# A nanobody against FliS, one mutant at a time

The starting design is a 112-residue nanobody that sits against the helices of FliS, a flagellar secretion chaperone from Myxococcota. All structures and binding outcomes here are computed from modelled interfaces, not measured.

Target sequence: MTSPLISVTAAASKYRGVQLQTSSPAQLVVMLYDGILRFVTEAHAAIETDDRARMGDRVGRALAIVDELTATLDPKYAPELAENMTALYGFCKRRLYEANLHRDPQALADVKTAIVPLRDAFASISGK

Starting design: EVQLVESGGGLVQAGGSLRLSCVASGITLSPLMTAWYRQPPGNERDWVATILGKSLLYADSVKGRFTVSRDNAKNTLYLQMNSLEPEDTATYYCWDLDSPIWGQGTLVTVSS

In silico complex, binder last:
Amino acid sequence: MTSPLISVTAAASKYRGVQLQTSSPAQLVVMLYDGILRFVTEAHAAIETDDRARMGDRVGRALAIVDELTATLDPKYAPELAENMTALYGFCKRRLYEANLHRDPQALADVKTAIVPLRDAFASISGK
Amino acid sequence: EVQLVESGGGLVQAGGSLRLSCVASGITLSPLMTAWYRQPPGNERDWVATILGKSLLYADSVKGRFTVSRDNAKNTLYLQMNSLEPEDTATYYCWDLDSPIWGQGTLVTVSS
């Protein structure tokens, strides 16, 4: 099965490709991180309104993005960075499961805290 | 008992420098990810800087002025803050991927 465009270009071009080509791959990663942040924020709001169905739906959407990011990492050029990012995505998945299980807003906050620094770093190298 | 204890804050004039420390006890600081956050008075907690493996990441507002580092032998995270501005006034907190809690923080006040 062929990986999505994100996986091929994001891993292979994290440093050199982004600097030499359009910022499309890095921008797409930023959009995925923004998606996680949005769904986590919406899940938190759903906890506040006691809307378990919506909370579960938003957490599930955030989990799907984290899974996609994990599956599309290419360690070819930066294996240690890819390993560290995979571990961080694992942390995010565990906290999202905890949020869904316990309706725990702190678990959602932890995901935001972990993702923001990555989002900002990718945004900076995408030429923004 | 797991604790993160921040220290080194204080009152400083704009343009000055401070070095903050965060000592972890009851856990070893994560080899993967540690960070500094700050909470300005009356506002939400904002991200400042992160160590991700060997990579150092900084918020745009502090790039070039702040330096994050760690000393694994002392189980301590550091934040060197130079060229301080009044907008840096906040309570500073450390964060560790493996710690379930926030510490009490250390207050930095930067006067004009």
């Amino acid at each position: 099965m062929t990986s999505p465009l994100i996986s091929v270009t994001a891993a292979a071009s994290k440093y050199r490709g982004v600097q030499l080509q359009t910022s499309s791959p890095a921008q797409l990663v930023v959009m995925l991180y923004d998606g996680i942040l949005r769904f986590v924020t919406e899940a938190h709001a759903a906890i506040e309104t006691d809307d378990r169905a919506r909370m579960g739906d938003r957490v599930g959407r955030a989990l799907a993005i984290v899974d996609e990011l994990t599956a599309t990492l290419d360690p070819k050029y930066a294996p240690e960075l890819a390993e560290n990012m995979t571990a961080l995505y694992g942390f995010c998945k565990r906290r999202l499961y905890e949020a869904n299980l316990h309706r725990d807003p702190q678990a959602l906050a932890d995901v935001k805290t972990a993702i923001v620094p990555l989002r900002d770093a990718f945004a900076s190298i995408s030429g923004k | 008992e797991v604790q993160l204890v921040e220290s080194g804050g204080g009152l400083v004039q704009a343009g000055g420098s401070l070095r903050l420390s965060c000592v972890a006890s009851g856990i070893t600081l994560s080899p993967l990810m540690t960070a500094w956050y700050r909470q300005p008075p009356g506002n939400e907690r904002d991200w400042v800087a992160t160590i991700l493996g060997k990579s150092l990441l900084y918020a745009d507002s502090v790039k070039g002025r702040f330096t994050v580092s760690r000393d694994n032998a002392k189980n301590t995270l550091y934040l060197q803050m130079n060229s301080l501005e009044p907008e840096d006034t906040a309570t500073y907190y450390c964060w560790d991927l493996d710690s379930p809690i926030w510490g009490q923080g250390t207050l930095v006040t930067v006067s004009s």

Numbering is sequential along each chain, not by an antibody scheme. In the binder's CDR1, L32 lies against target N84, A87 and L88, and M33 against target L88, A114 and P117. In CDR2, T50, L52 and L57 meet target P117, N84 and A121, respectively. In CDR3, W95 rests on target T113, and L97 on target L88 and F91. The framework also takes part: Y37 contacts target T113 and hydrogen-bonds to its backbone, while W47 covers target P117 and D120.

## 1. L57N

Q: What does L57N do to affinity for the target?

A: It sharply reduces predicted affinity. Binder L57 rests on target A121, and with asparagine there is no reliable pose. A polar amide is probably a poor partner for alanine's methyl group. The starting design remains the incumbent, meaning the best so far.

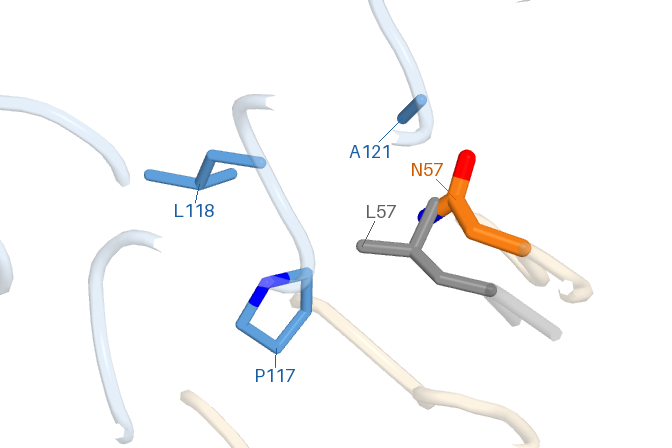
L57N near target P117, L118 and A121, with the old side chain gray, the new one orange and target residues blue. Here and below, any dashes link polar atoms that lie close in one sampled model; the description keeps to bonds found in a majority of the models.

## 2. W95R

Q: Does W95R impair binding?

A: No, predicted binding is left about intact. Tryptophan lies against target T113, whereas arginine only grazes it, so close packing from this position seems dispensable. With no gain, the change is not kept.

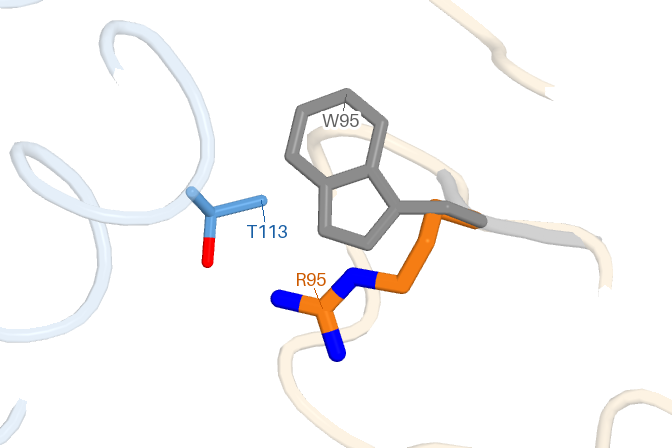
W95R beside target T113, with the old binder overlaid on the new pose.

## 3. L52M/L57K/L97A

Q: Is the binder improved by L52M/L57K/L97A?

A: It appears not; modelled binding worsens. The leucines meet target N84, A121 and the L88/F91 pair, respectively, and the mutant cannot be placed with confidence. Adding charge at binder position 57 or shortening position 97 could cost nonpolar packing, but neither change is isolated.

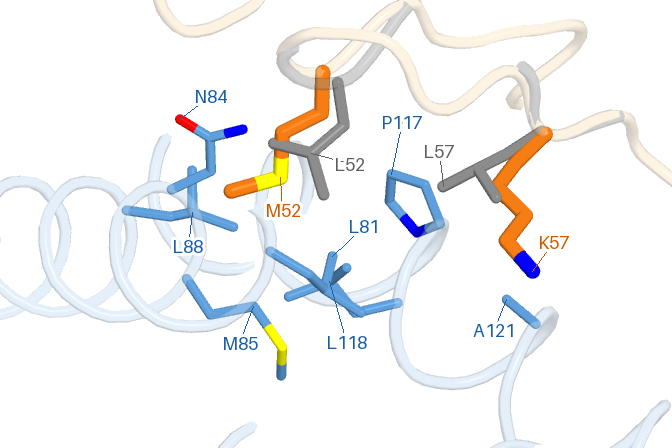
L52M and L57K overlaid on the earlier pose, near target N84, L88 and A121.

## 4. L97F

Q: Is it true that L97F would leave binding unaffected?

A: No, binding is expected to drop. Leucine fits against target L88 and F91, while the phenylalanine mutant has no dependable pose. Both side chains are hydrophobic, so the rigid ring may fit poorly in this particular design.

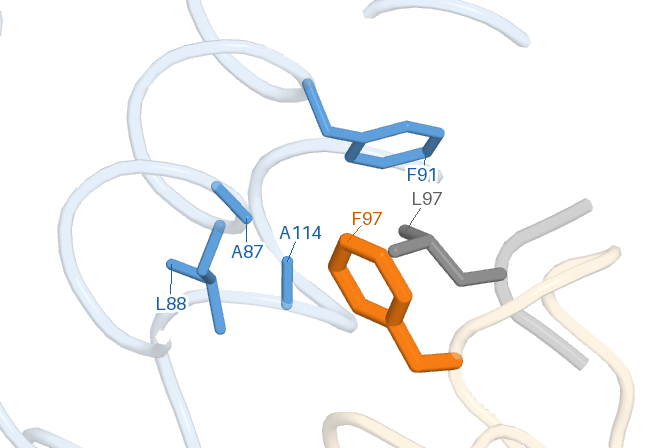
L97F among target A87, L88, F91 and A114.

## 5. T50R

Q: I need a binder at least as good as the incumbent. Does T50R clear that bar?

A: No, it is predicted to fall far short. The small threonine sits against target P117, and with arginine the binder's placement becomes uncertain. There is probably too little room here for a long, charged side chain.

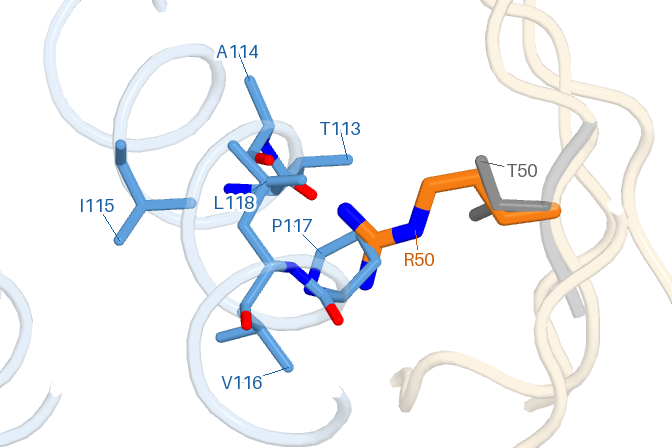
T50R overlaid on the earlier pose, beside target residues T113 through L118.

## 6. L57P

Q: Does L57P compromise recognition of the target?

A: Yes, predicted recognition is compromised. Leucine's contact with target A121 gives way to an unsettled pose. Proline is nonpolar, but it may lack leucine's reach or distort the CDR2 backbone.

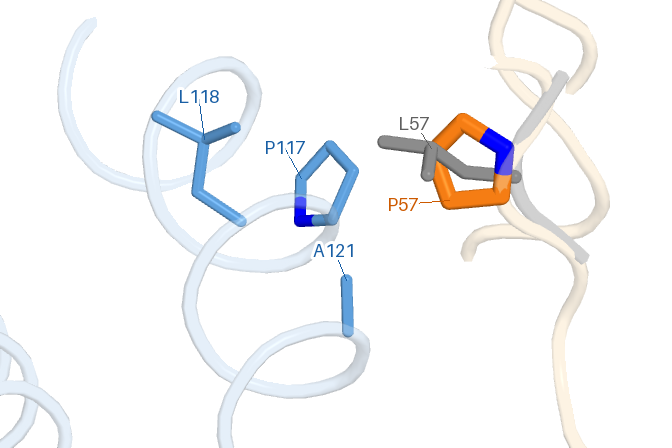
L57P overlaid on the earlier pose, near target P117, L118 and A121.

## 7. L52K

Q: How does L52K affect affinity?

A: It greatly lowers computed affinity. Binder L52 leans on target N84, and the lysine mutant finds no convincing pose. Although N84 is polar, target L81, M85, L88 and L118 lie nearby, making a greasy neighborhood that probably disfavors charge.

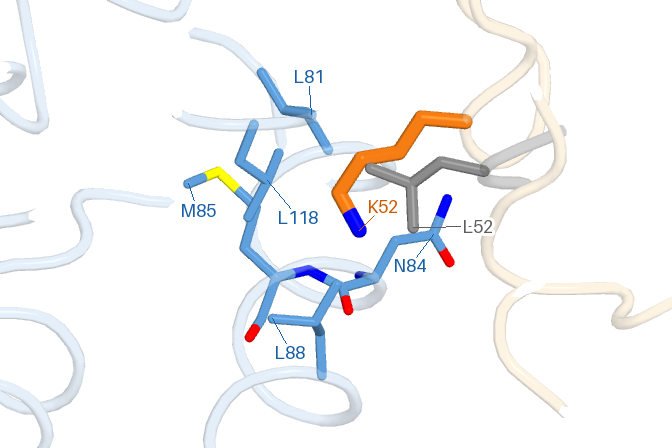
L52K among target L81, N84, M85, L88 and L118.

## 8. P100A

Q: Does P100A impair binding to FliS?

A: No, it greatly improves predicted binding. Proline, in CDR3, has no steady target contact, and alanine only brushes target D110. Meanwhile, binder L32 loses target L88. These contacts do not explain the gain, though removing proline's backbone constraint may let the loop settle better. This mutant becomes the incumbent.

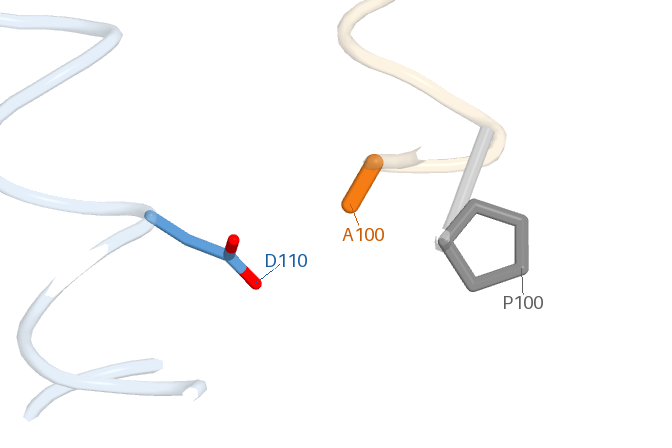
P100A near target D110, with the old binder overlaid on the new pose.

## 9. P31K/S55L/L97I

Q: Does P31K/S55L/L97I make a better binder?

A: It appears so; predicted binding improves. Binder position 31, in CDR1, has no steady contact before or after. In CDR2, S55 skims target L81, and leucine lightly reaches both target L5 and L81. Binder I97 keeps target F91 but gives up L88.

A more hydrophobic position 55 may suit those target leucines, yet no single change can take the credit. All three join P100A in the new incumbent.

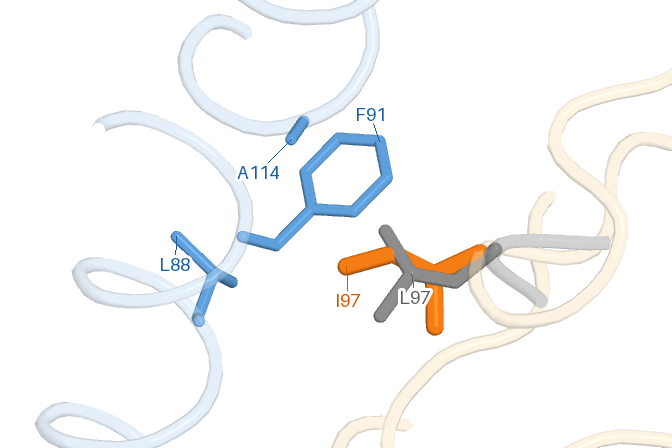
L97I beside target L88, F91 and A114.

## 10. L52F/K54R/I97F

Q: Would L52F/K54R/I97F leave binding unaffected?

A: Yes, predicted binding is essentially unaffected. Binder F52 extends beyond target N84 to L81, M85, L88 and L118. R54, in CDR2, turns lysine's packing against target E80 into a salt bridge, and binder F97 adds target L88 to F91.

However, binder M33 loses target A114, and binder W95 loses a contact the incumbent makes with target F91. Gains and losses may cancel, so a richer local interface need not mean a better design. The incumbent stays.

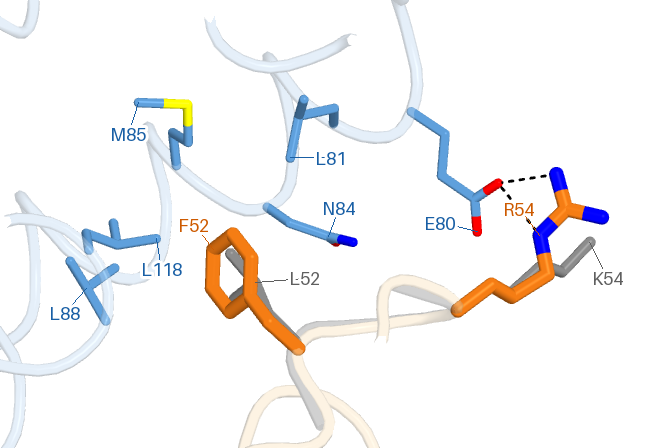
L52F and K54R with target E80, L81, N84, M85, L88 and L118.

## 11. L52N/L57G/I97P

Q: Is L52N/L57G/I97P at least as good as the incumbent?

A: No, its modelled binding falls far short. The original side chains meet target N84, A121 and F91, respectively, and the mutant has no trustworthy pose. Removing branched hydrophobic groups while altering backbone flexibility probably undermines the fit, though the effects cannot be separated.

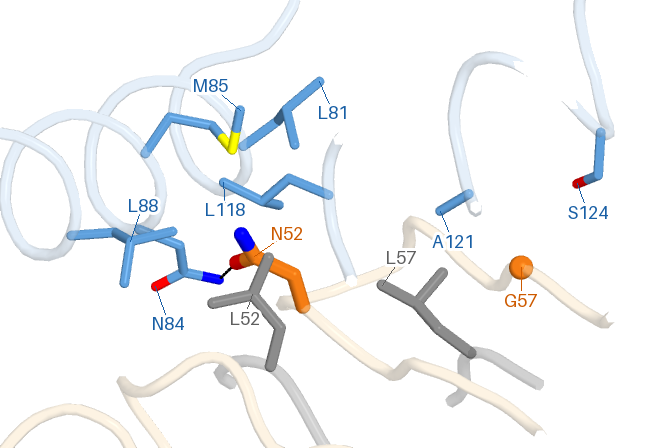
L52N and L57G near target N84, L88, L118 and A121.

## 12. M33D/K54L/A100R

Q: Does M33D/K54L/A100R compromise recognition?

A: Yes, severely, according to the prediction. In the incumbent, M33 nestles among target L88, A114 and P117, K54 meets target E80, and A100 now rests on target F91. The mutant's placement is unresolved. It puts charges at nonpolar sites and removes a positive charge beside a glutamate, any of which could hurt.

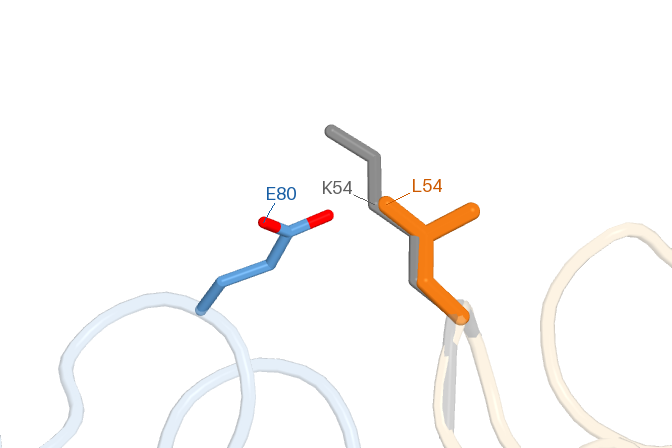
K54L overlaid on the earlier pose, beside target E80.

## 13. L32P/G53I/L55M

Q: What does L32P/G53I/L55M do to affinity?

A: It reduces predicted affinity by a wide margin. Binder P32 keeps target A87 but loses N84, which binder I53 now presses against where glycine made only glancing contact. Binder M55 trades light contact with target L5 and L81 for packing against I6 and A11.

Binder K54 gains packing and a backbone-to-backbone hydrogen bond with target I6, and binder L56 meets target L5. Yet binder M33, W47 and T50 lose target L88, V116 and P117, respectively. Contacts near the target's N-terminus seem a poor exchange for that central packing.

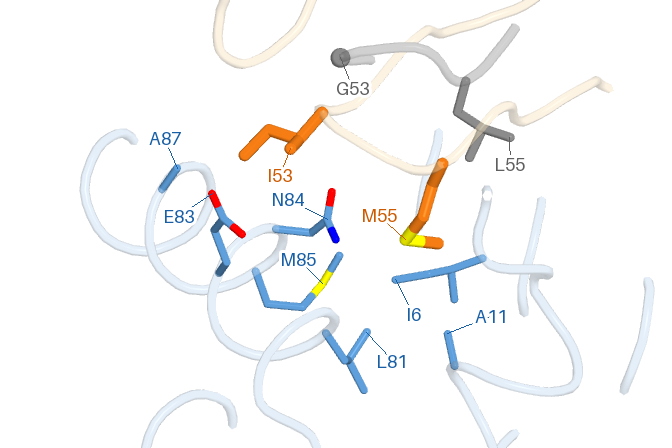
L55M and G53I near target I6, A11, L81 and N84.

## 14. L32F/M33E/L52K

Q: Is binding impaired by L32F/M33E/L52K?

A: Yes, computed binding is badly impaired. The original residues together cover target N84, A87, L88, A114 and P117, while the mutant lacks a credible pose. L52K is very damaging alone in the starting design, and a glutamate in methionine's nonpolar site may add to the harm.

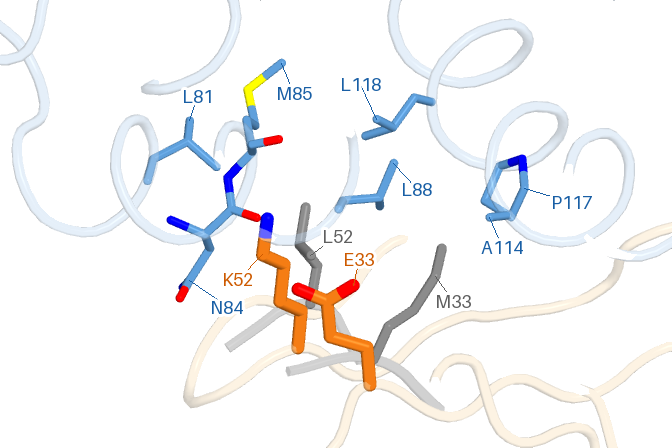
M33E and L52K overlaid on the earlier pose, near target N84, L88, A114 and P117.

## 15. L52P

Q: Is the binder improved by L52P?

A: It appears not; predicted binding becomes much worse. Proline scarcely reaches target N84, where leucine sits snugly. Binder L32 gains target L88, but binder W47 loses target V116. The short, constrained residue probably underfills the site and may shift the binder.

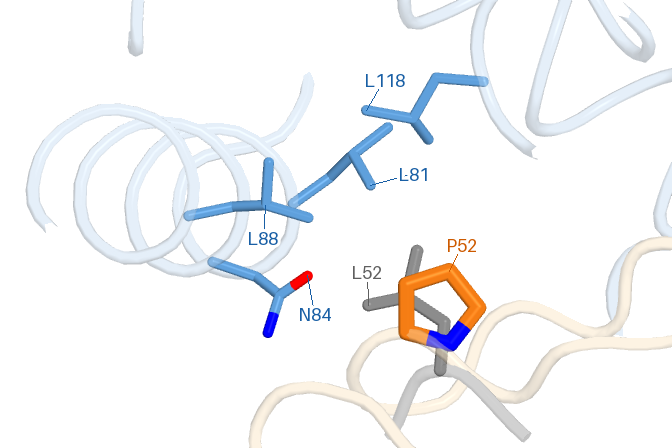
L52P beside target L81, N84, L88 and L118.

## 16. K54H

Q: Is it true that K54H would leave binding unaffected?

A: Yes, modelled binding is essentially the same. Lysine lies against target E80, and histidine hydrogen-bonds to it. The glutamate seems to accept different polar partners. The incumbent keeps lysine.

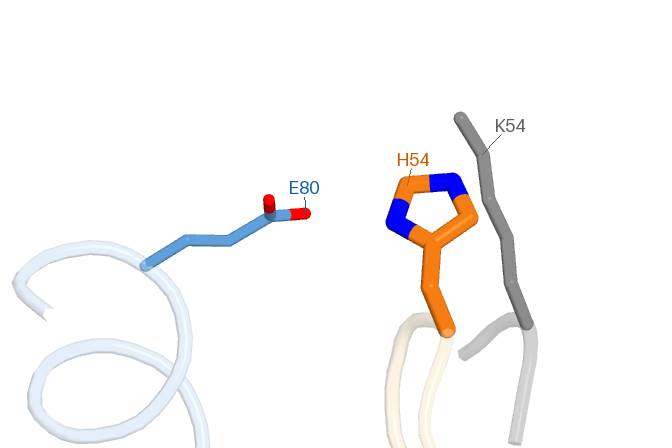
K54H beside target E80.

## 17. T50S

Q: Does T50S clear the bar set by the incumbent?

A: Yes, it roughly matches it in the prediction, without replacing it. Lacking threonine's methyl group, serine only brushes target P117, and binder M33 loses target L88. Set beside T50R, this suggests that being small and uncharged matters more here than the methyl does.

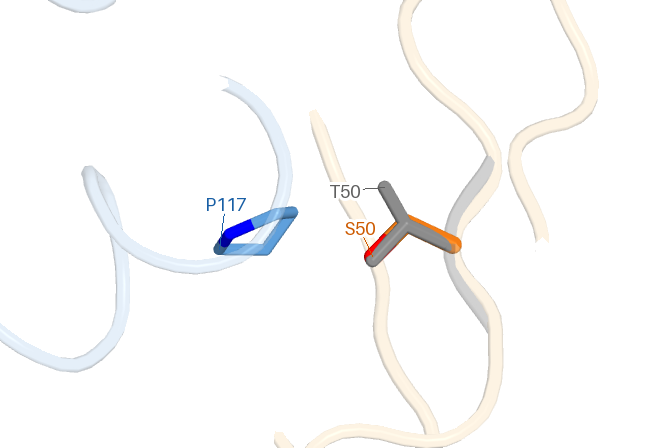
T50S beside target P117.

## 18. L55M

Q: Does L55M compromise recognition of FliS?

A: No, predicted recognition is about the same, and leucine stays. Methionine settles against target S7 and L81, where leucine grazes target L5 and L81. This tolerance suggests that the loss in mutant 13 involves L32P, G53I or the combination, rather than L55M alone.

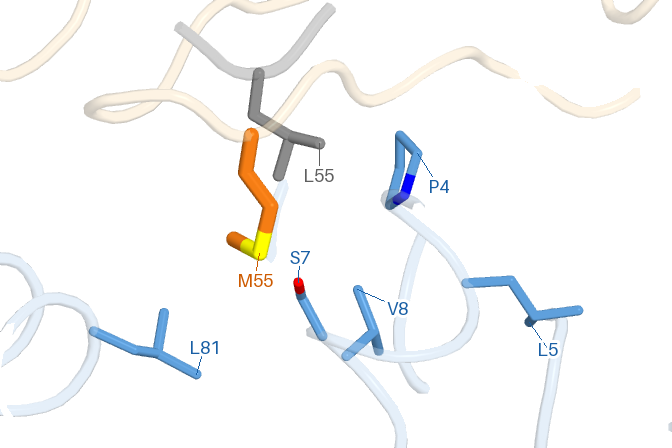
L55M near target P4, L5, S7, V8 and L81.

## 19. I97V

Q: What happens to affinity with I97V?

A: Predicted affinity hardly moves. Valine retains isoleucine's contact with target F91, although binder W47 loses target V116. A smaller branched hydrophobic side chain seems sufficient, but the change is not carried forward.

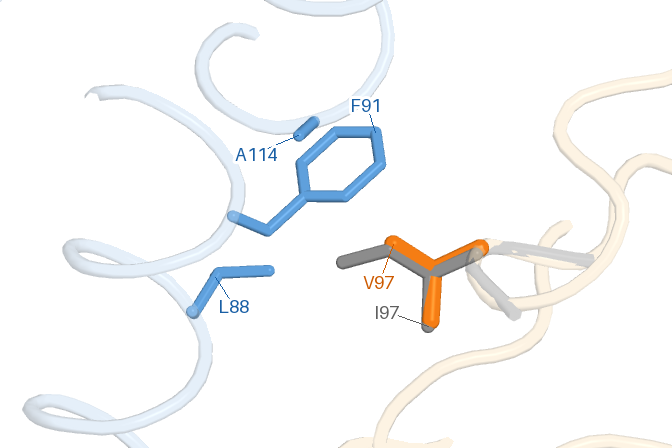
I97V beside target L88, F91 and A114.

## What this target wants from a binder

The best design is P31K/S55L/L97I/P100A, with a confidently modelled interface and far better predicted binding than the start.

Final design: EVQLVESGGGLVQAGGSLRLSCVASGITLSKLMTAWYRQPPGNERDWVATILGKLLLYADSVKGRFTVSRDNAKNTLYLQMNSLEPEDTATYYCWDIDSAIWGQGTLVTVSS

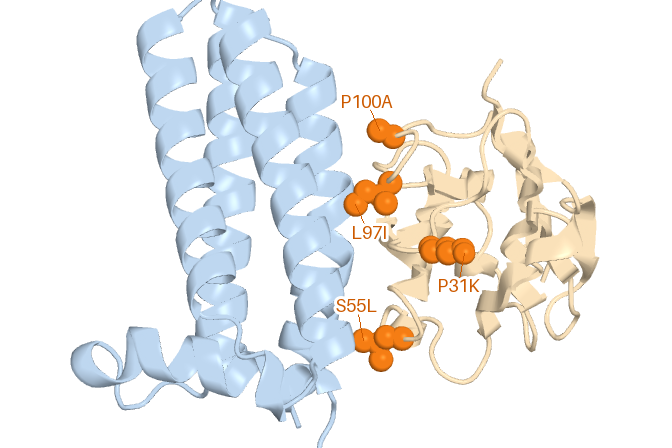
The final complex, with the target pale blue, the binder pale orange and the P31K/S55L/L97I/P100A side chains as orange spheres.

The predictions favor a largely nonpolar surface against the target's helices. Binder M33 sits among target L88, A114 and P117, binder L32 and L52 meet target N84, and binder L57 covers target A121. Binder W95, I97 and A100 gather around target F91. The framework supports them, with Y37 and W102 at target T113, W47 across target V116, P117 and D120, and D60 and K63 hydrogen-bonding to target S124.

On the binder, the predictions favor leucine at 52 and 57, a small uncharged residue at 50, and a branched aliphatic one at 97. Alanine in place of proline at 100 gives the only gain traceable to a single change. Position 54 tolerates another polar partner for target E80, and 55 takes leucine or methionine. Keeping L32 and M33 looks prudent, though they are changed only in combinations.

The changes to avoid, by these predictions, are lysine or proline at 52, asparagine or proline at 57, arginine at 50, and phenylalanine alone at 97, along with changes that gain peripheral contacts at the expense of central packing.